# Side chain by side chain: a minibinder for a ubiquitin-like domain

The target is a ubiquitin-like domain-containing protein from Streblomastix strix, possibly just one domain of it: MKALNLGVKVNQRQTQFNLLVVQNMEVKYLRTRIAAQLDASPDQIYLTFQKKEVSDKNRDGQDNTLLDYNIRGNCWVQAQVVEAEGLKL

The starting design is a helical minibinder of 90 residues: SSKLEEEVDRLARNYVKLFEGEISFRSVKKIFLLAANGDKEIFKEAFEEIIGEYMSDLSESQREQLREEMFKIARAVKRDVERKERRRAQ

The predicted pose of the binder on its target:
């Protein structure tokens, strides 16, 4: 499968970066890579593409891939960081 | 720990997809384990020997970005595993 540049726009900042991806990459992995780039936990990353939430699994519990969301090269996903990393009890 | 190995295993399975089968899963896993546990210089050497040669089509800047990303994510995974183990031990 051909490697693609995927843009990631972080909604809380005026920052963006690119990731090298393949379409058969699992969404949960994309979330983990974005979280690491932002020094956050994967659970803190909310992803959307074309106004849809990008979820790790479908309703049948199967892992989603980028292809399942029709995420192609030269497009942008939106990321939002929930500032939960500082939550303490 | 076996939990770190499990998490690194998942990480390696996903990253190996980027290399189109040219770099073995075991090699990618070894690189991530070195990044998580080892000396940064040893990781850099392993990266250049194993991944850098395959990714010679990338610019130097792109290779550096991939190297930094792989180091960063391995350390993040290790920190997360250690945090969970501390909570369990309490």

The site covers a target helix bearing K28, Y29, T32, R33 and A36, the strand from N18 to L20, and nearby loops. The binder faces it with helices 1 and 4. Every structure and binding outcome here is computed, with nothing measured in the lab. Each variant is compared with its parent, the best design up to that point.

## 1. D39Q

Q: Is the D39Q variant predicted to bind worse than the parent?

A: No, they're comparable. Binder position 39 lies in a loop, where neither aspartate nor glutamine keeps in contact with the target, so removing the charge probably matters little. The parent stays.

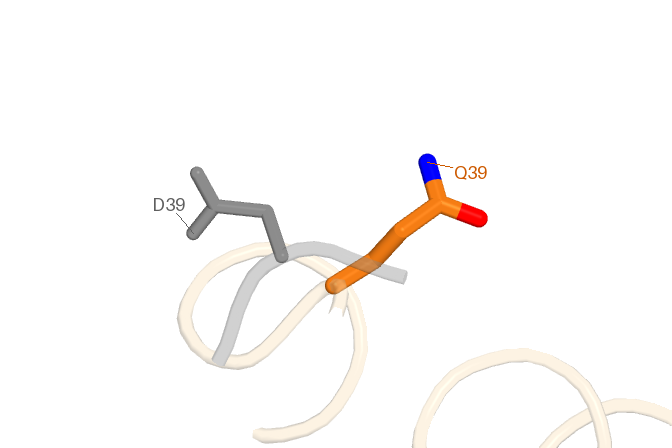
D39Q with the old binder overlaid on the new pose, old side chain gray and new orange; target residues are blue in close-ups, but none is near enough to appear here. The close-ups each come from a single predicted structure, whose polar contacts are dashed; the text counts only contacts that most of the models share.

## 2. I73K

Q: Does I73K leave the binder's predicted affinity intact?

A: No, it drops. I73, on helix 4, rests against the target's T32, R33 and A36, while the lysine variant cannot be placed reliably. A positive charge plausibly fits poorly on this partly nonpolar patch beside an arginine. Isoleucine stays.

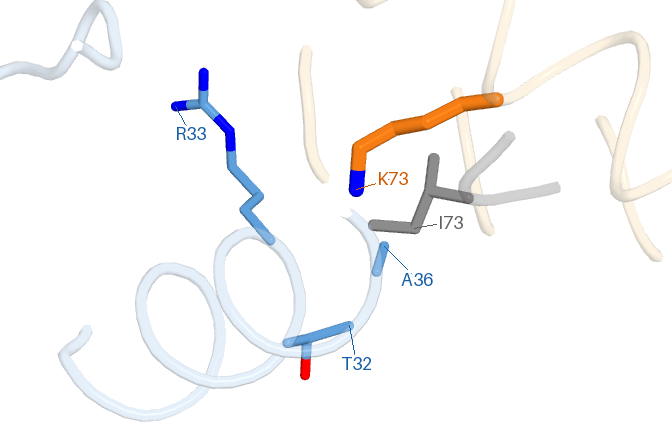
I73K beside target T32, R33 and A36.

## 3. K72N

Q: Is modelled binding lost with K72N?

A: No, it's preserved. K72 on helix 4 only grazes the target's A36 and Q37, and the shorter asparagine grazes just A36. Such light contact seems to leave little to lose. The parent is unchanged.

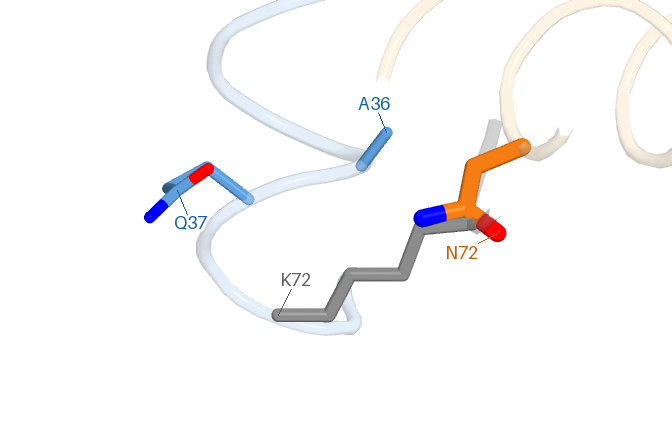
K72N near target A36 and Q37.

## 4. Y15I, E69K and I73M

Q: Would Y15I, E69K and I73M together make predicted binding worse or better?

A: Worse. In the parent, all three positions meet the target's R33: Y15 leans on it from helix 1, while on helix 4 E69 forms a salt bridge with it and I73 lies against it. The variant has no dependable pose. Charge reversal beside the arginine is a suspect, but the swaps cannot be separated here. None is kept.

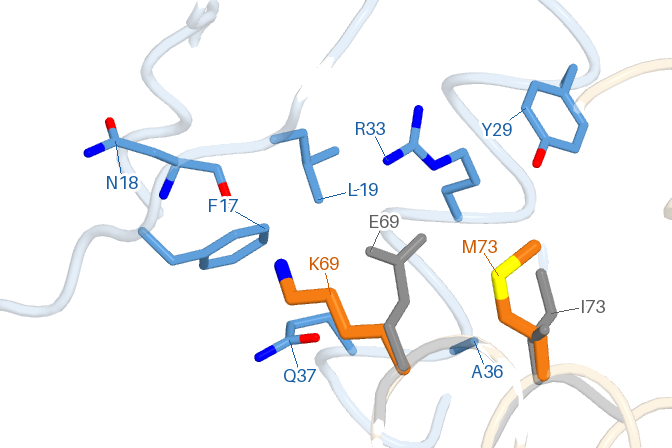
E69K and I73M overlaid on the parent's pose, with target residues including L19, Y29, R33 and A36.

## 5. K72R

Q: Does K72R make the binder stick better in the prediction?

A: No, binding stays roughly where it was. Arginine retains the positive charge and skims the target's A36 and Q37 just as lysine does. The parent keeps K72.

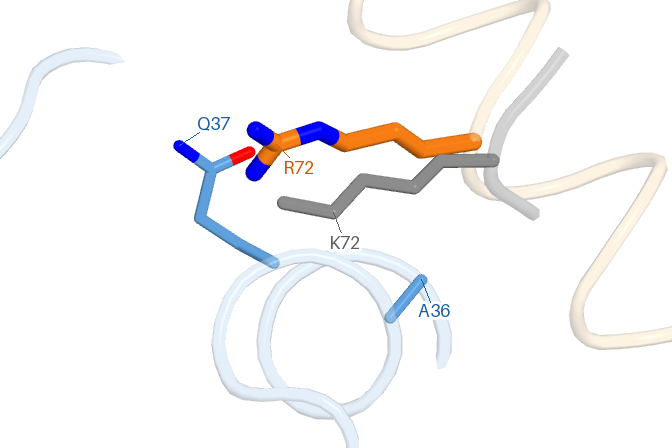
K72R near target A36 and Q37.

## 6. I73V

Q: Is the I73V variant expected to bind worse than the parent?

A: No, it's better. Valine covers the same target residues, T32, R33 and A36, with one carbon fewer. Elsewhere, binder L18 gains contact with target V22, and binder E69 now nestles against target R33. A smaller hydrophobic side chain may let the helices settle closer. This variant becomes the parent.

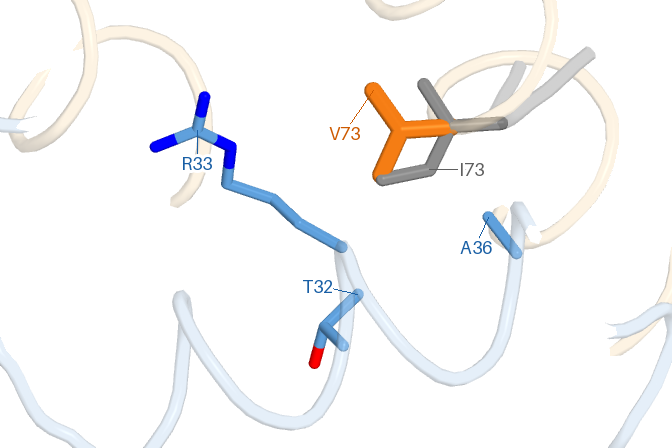
I73V with target T32, R33 and A36.

## 7. K72Q

Q: Does predicted affinity survive K72Q?

A: No, it falls. Glutamine brushes the target's A36 but loses Q37. Binder E69 also leaves target L19, while binder K17 picks up target V22. Asparagine gave up the same charge and Q37 contact harmlessly in the earlier parent, so the local contacts don't explain this drop. K72 stays.

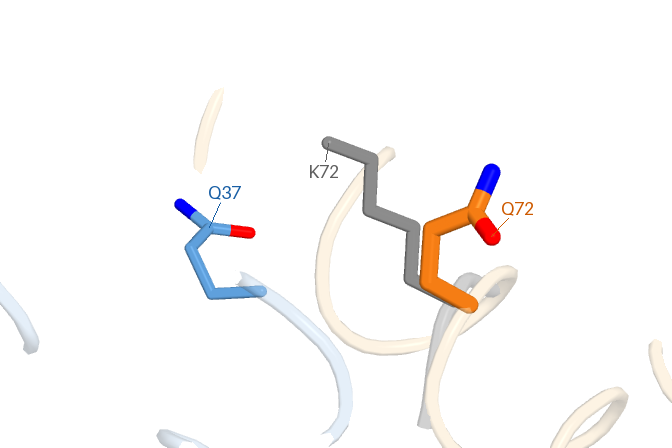
K72Q near target Q37.

## 8. L18G, D57K and V77F

Q: Is computed binding lost with L18G, D57K and V77F?

A: Yes, it declines sharply. In the parent, L18 on helix 1 sits against target V21, V22 and M25, loop residue D57 has no lasting contact, and V77 on helix 4 grazes target T32. The variant's placement is uncertain. Glycine removes a hydrophobic side chain and can weaken a helix, and phenylalanine may crowd the interface, but no single swap can be blamed. All three are dropped.

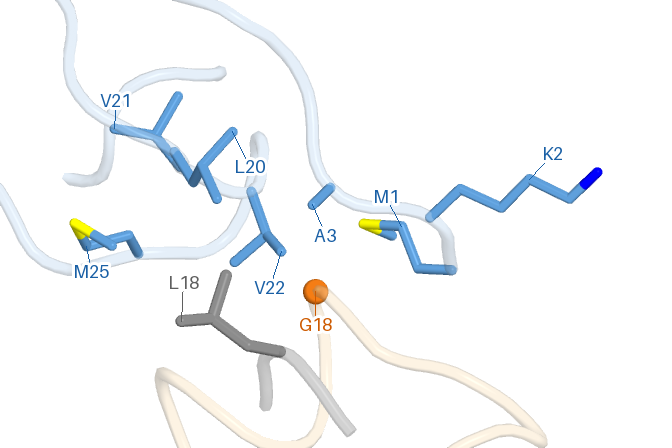
L18G with target residues including L20, V21, V22 and M25.

## 9. Y54F

Q: Would Y54F make this binder worse or better in the model?

A: Neither. The swap removes a hydroxyl on helix 3, where neither ring engages the target consistently. The parent stays.

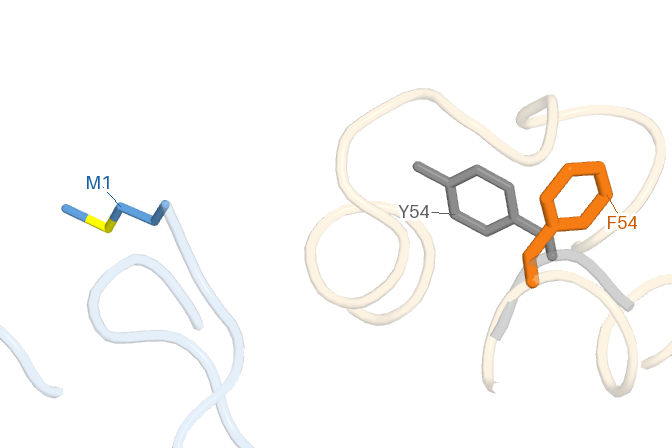
Y54F near target M1.

## 10. R10D

Q: Is R10D predicted to help the binder stick?

A: No, binding is about the same. R10 on helix 1 hydrogen-bonds to target Y29 but sits near the like-charged target K28. Aspartate simply rests on Y29. Losing a hydrogen bond and relieving repulsion may cancel out. The swap is not kept.

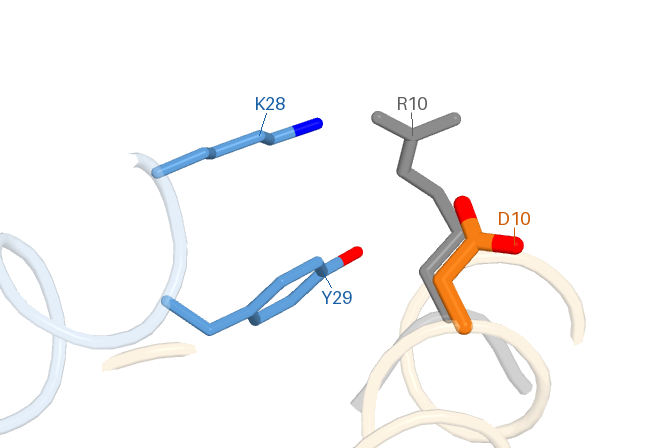
R10D beside target K28 and Y29.

## 11. E69K

Q: Is the E69K variant worse than the parent at modelled binding?

A: Yes, much worse. Binder E69 lies against target L19 and R33 and forms a salt bridge with the arginine. With lysine, no trustworthy pose emerges, probably because attraction turns into repulsion. This time the swap is tested alone, and it is discarded.

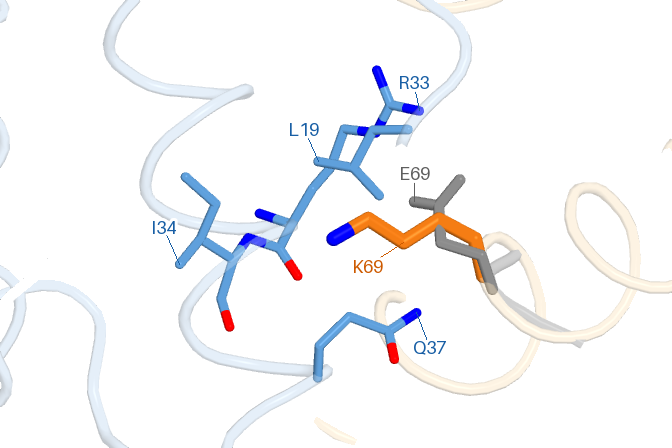
E69K overlaid on the parent's pose, with target L19, R33, I34 and Q37.

## 12. E69Q

Q: Does E69Q leave expected affinity intact?

A: Yes, it holds. Glutamine gives up the interactions with target R33, but still reaches target L19 and adds a hydrogen bond to the backbone of target N18. Binder L18 loses target V22. A neutral side chain of the same length can apparently compensate for the missing salt bridge. With no clear gain, E69 stays.

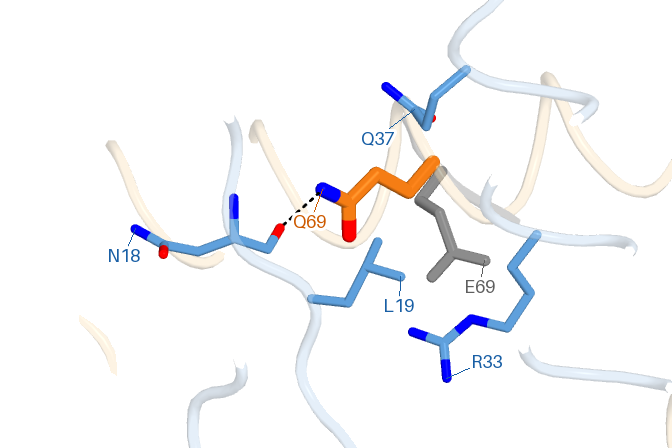
E69Q among target N18, L19, R33 and Q37.

## 13. R10S, L18M and A76T

Q: Is predicted binding lost with R10S, L18M and A76T?

A: No, it improves greatly. On helix 1, S10 rests on target Y29, shedding arginine's hydrogen bond and its repulsion with target K28. Flexible M18 keeps leucine's contacts with target V21, V22 and M25 and extends to R33. On helix 4, T76 adds target P42 to alanine's contact with A36.

Meanwhile, binder E69 leaves target L19, and binder D80 approaches the like-charged target D43. Broader packing may outweigh those costs, though no swap can take the credit alone. All three enter the new parent.

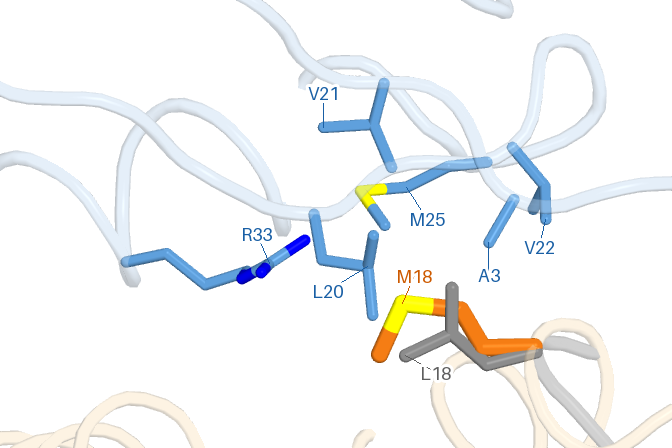
L18M with target residues including V21, V22, M25 and R33.

## 14. E69S

Q: Would E69S make computed binding worse or better?

A: Far worse. Serine only brushes target R33, and the salt bridge disappears. Binder Y15 loses R33 too, and binder M18 loses target V21. A new salt bridge from binder R79 to target D39 does not rescue it. Since glutamine was tolerated, serine may simply be too short to make substitute contacts. E69 remains.

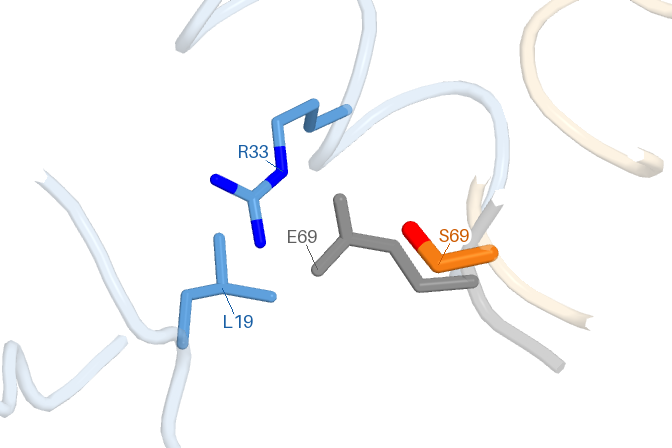
E69S near target L19 and R33.

## 15. Y15L

Q: Does Y15L make the binder stick better in the model?

A: Yes, it improves binding. That is surprising, since Y15 on helix 1 both hydrogen-bonds to target R33 and leans on it, while leucine merely grazes target Y29. The benefit may be indirect: binder N14 gains a hydrogen bond to target E26, and binder M18 trades target V21 for L20. Removing the bulky ring perhaps lets helix 1 shift. L15 is carried forward.

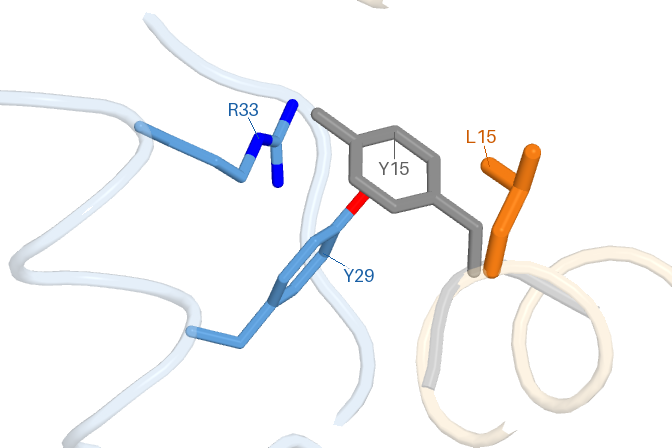
Y15L near target Y29 and R33.

## 16. M70H

Q: Is the M70H variant predicted to bind worse than the parent?

A: No, it's better. M70 on helix 4 has no persistent target contact, whereas histidine lies against target Y29 and hydrogen-bonds to it. A polar ring seems a good match for tyrosine's ring and hydroxyl. Binder M18 also moves from target M25 to Y29, binder L58 meets target L20, and binder Q65 hydrogen-bonds to the backbone of target N18. H70 joins the parent.

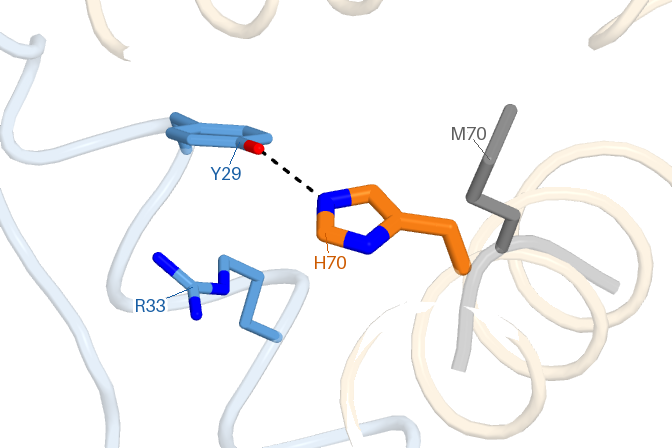
M70H beside target Y29 and R33.

## 17. E6R

Q: Does E6R leave predicted affinity intact?

A: Yes, it is essentially unchanged. Neither side chain at this helix 1 position holds on to the target, which may explain why the charge reversal is tolerated. Binder L66 loses target L20 without evident cost. The parent stays.

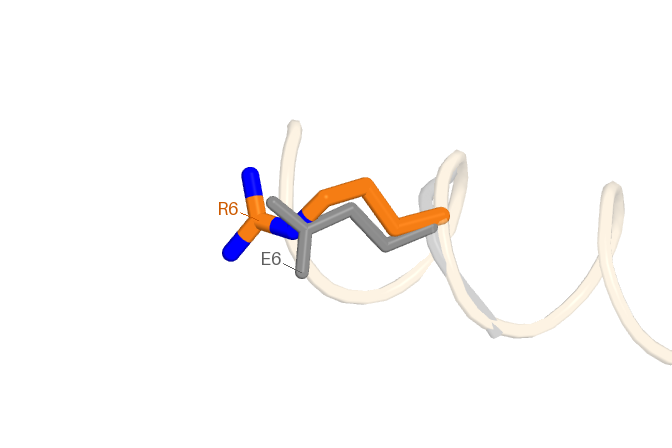
E6R, with no target residue near enough to be drawn.

## The best design

Variant 16 is the best overall, with a confidently modelled interface and far better predicted binding than the start. It carries R10S, Y15L, L18M, M70H, I73V and A76T.

Its sequence is: SSKLEEEVDSLARNLVKMFEGEISFRSVKKIFLLAANGDKEIFKEAFEEIIGEYMSDLSESQREQLREEHFKVARTVKRDVERKERRRAQ

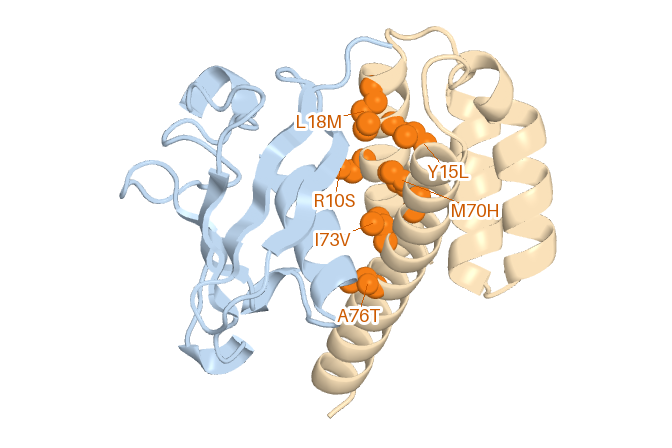
The final complex, with the target pale blue, the binder pale orange and side chains that differ from the start as orange spheres.

## What this target wants

The predictions favor a binder that surrounds the target's Y29 and R33. Binder L11, N14, M18 and H70 gather around the tyrosine, with histidine adding a hydrogen bond. Position 69 favors a long side chain, either glutamate to pair with R33 or glutamine to find other partners.

Compact side chains suit the area around target A36: valine at binder position 73 and, as part of a group of swaps, threonine at 76. Methionine at 18, from that same group, covers target L20 and V22. At 15, leucine is favored over tyrosine.

Around the rim, the model pairs binder E7, R13 and K84 with target K28, E26 and D43 respectively, though these positions were never varied. The swaps tried at binder positions 6, 39 and 54 make little predicted difference.

The predictions argue against lysine at 69 or 73, both close to target R33, against serine at 69 and glutamine at 72, and against combining L18G, D57K and V77F.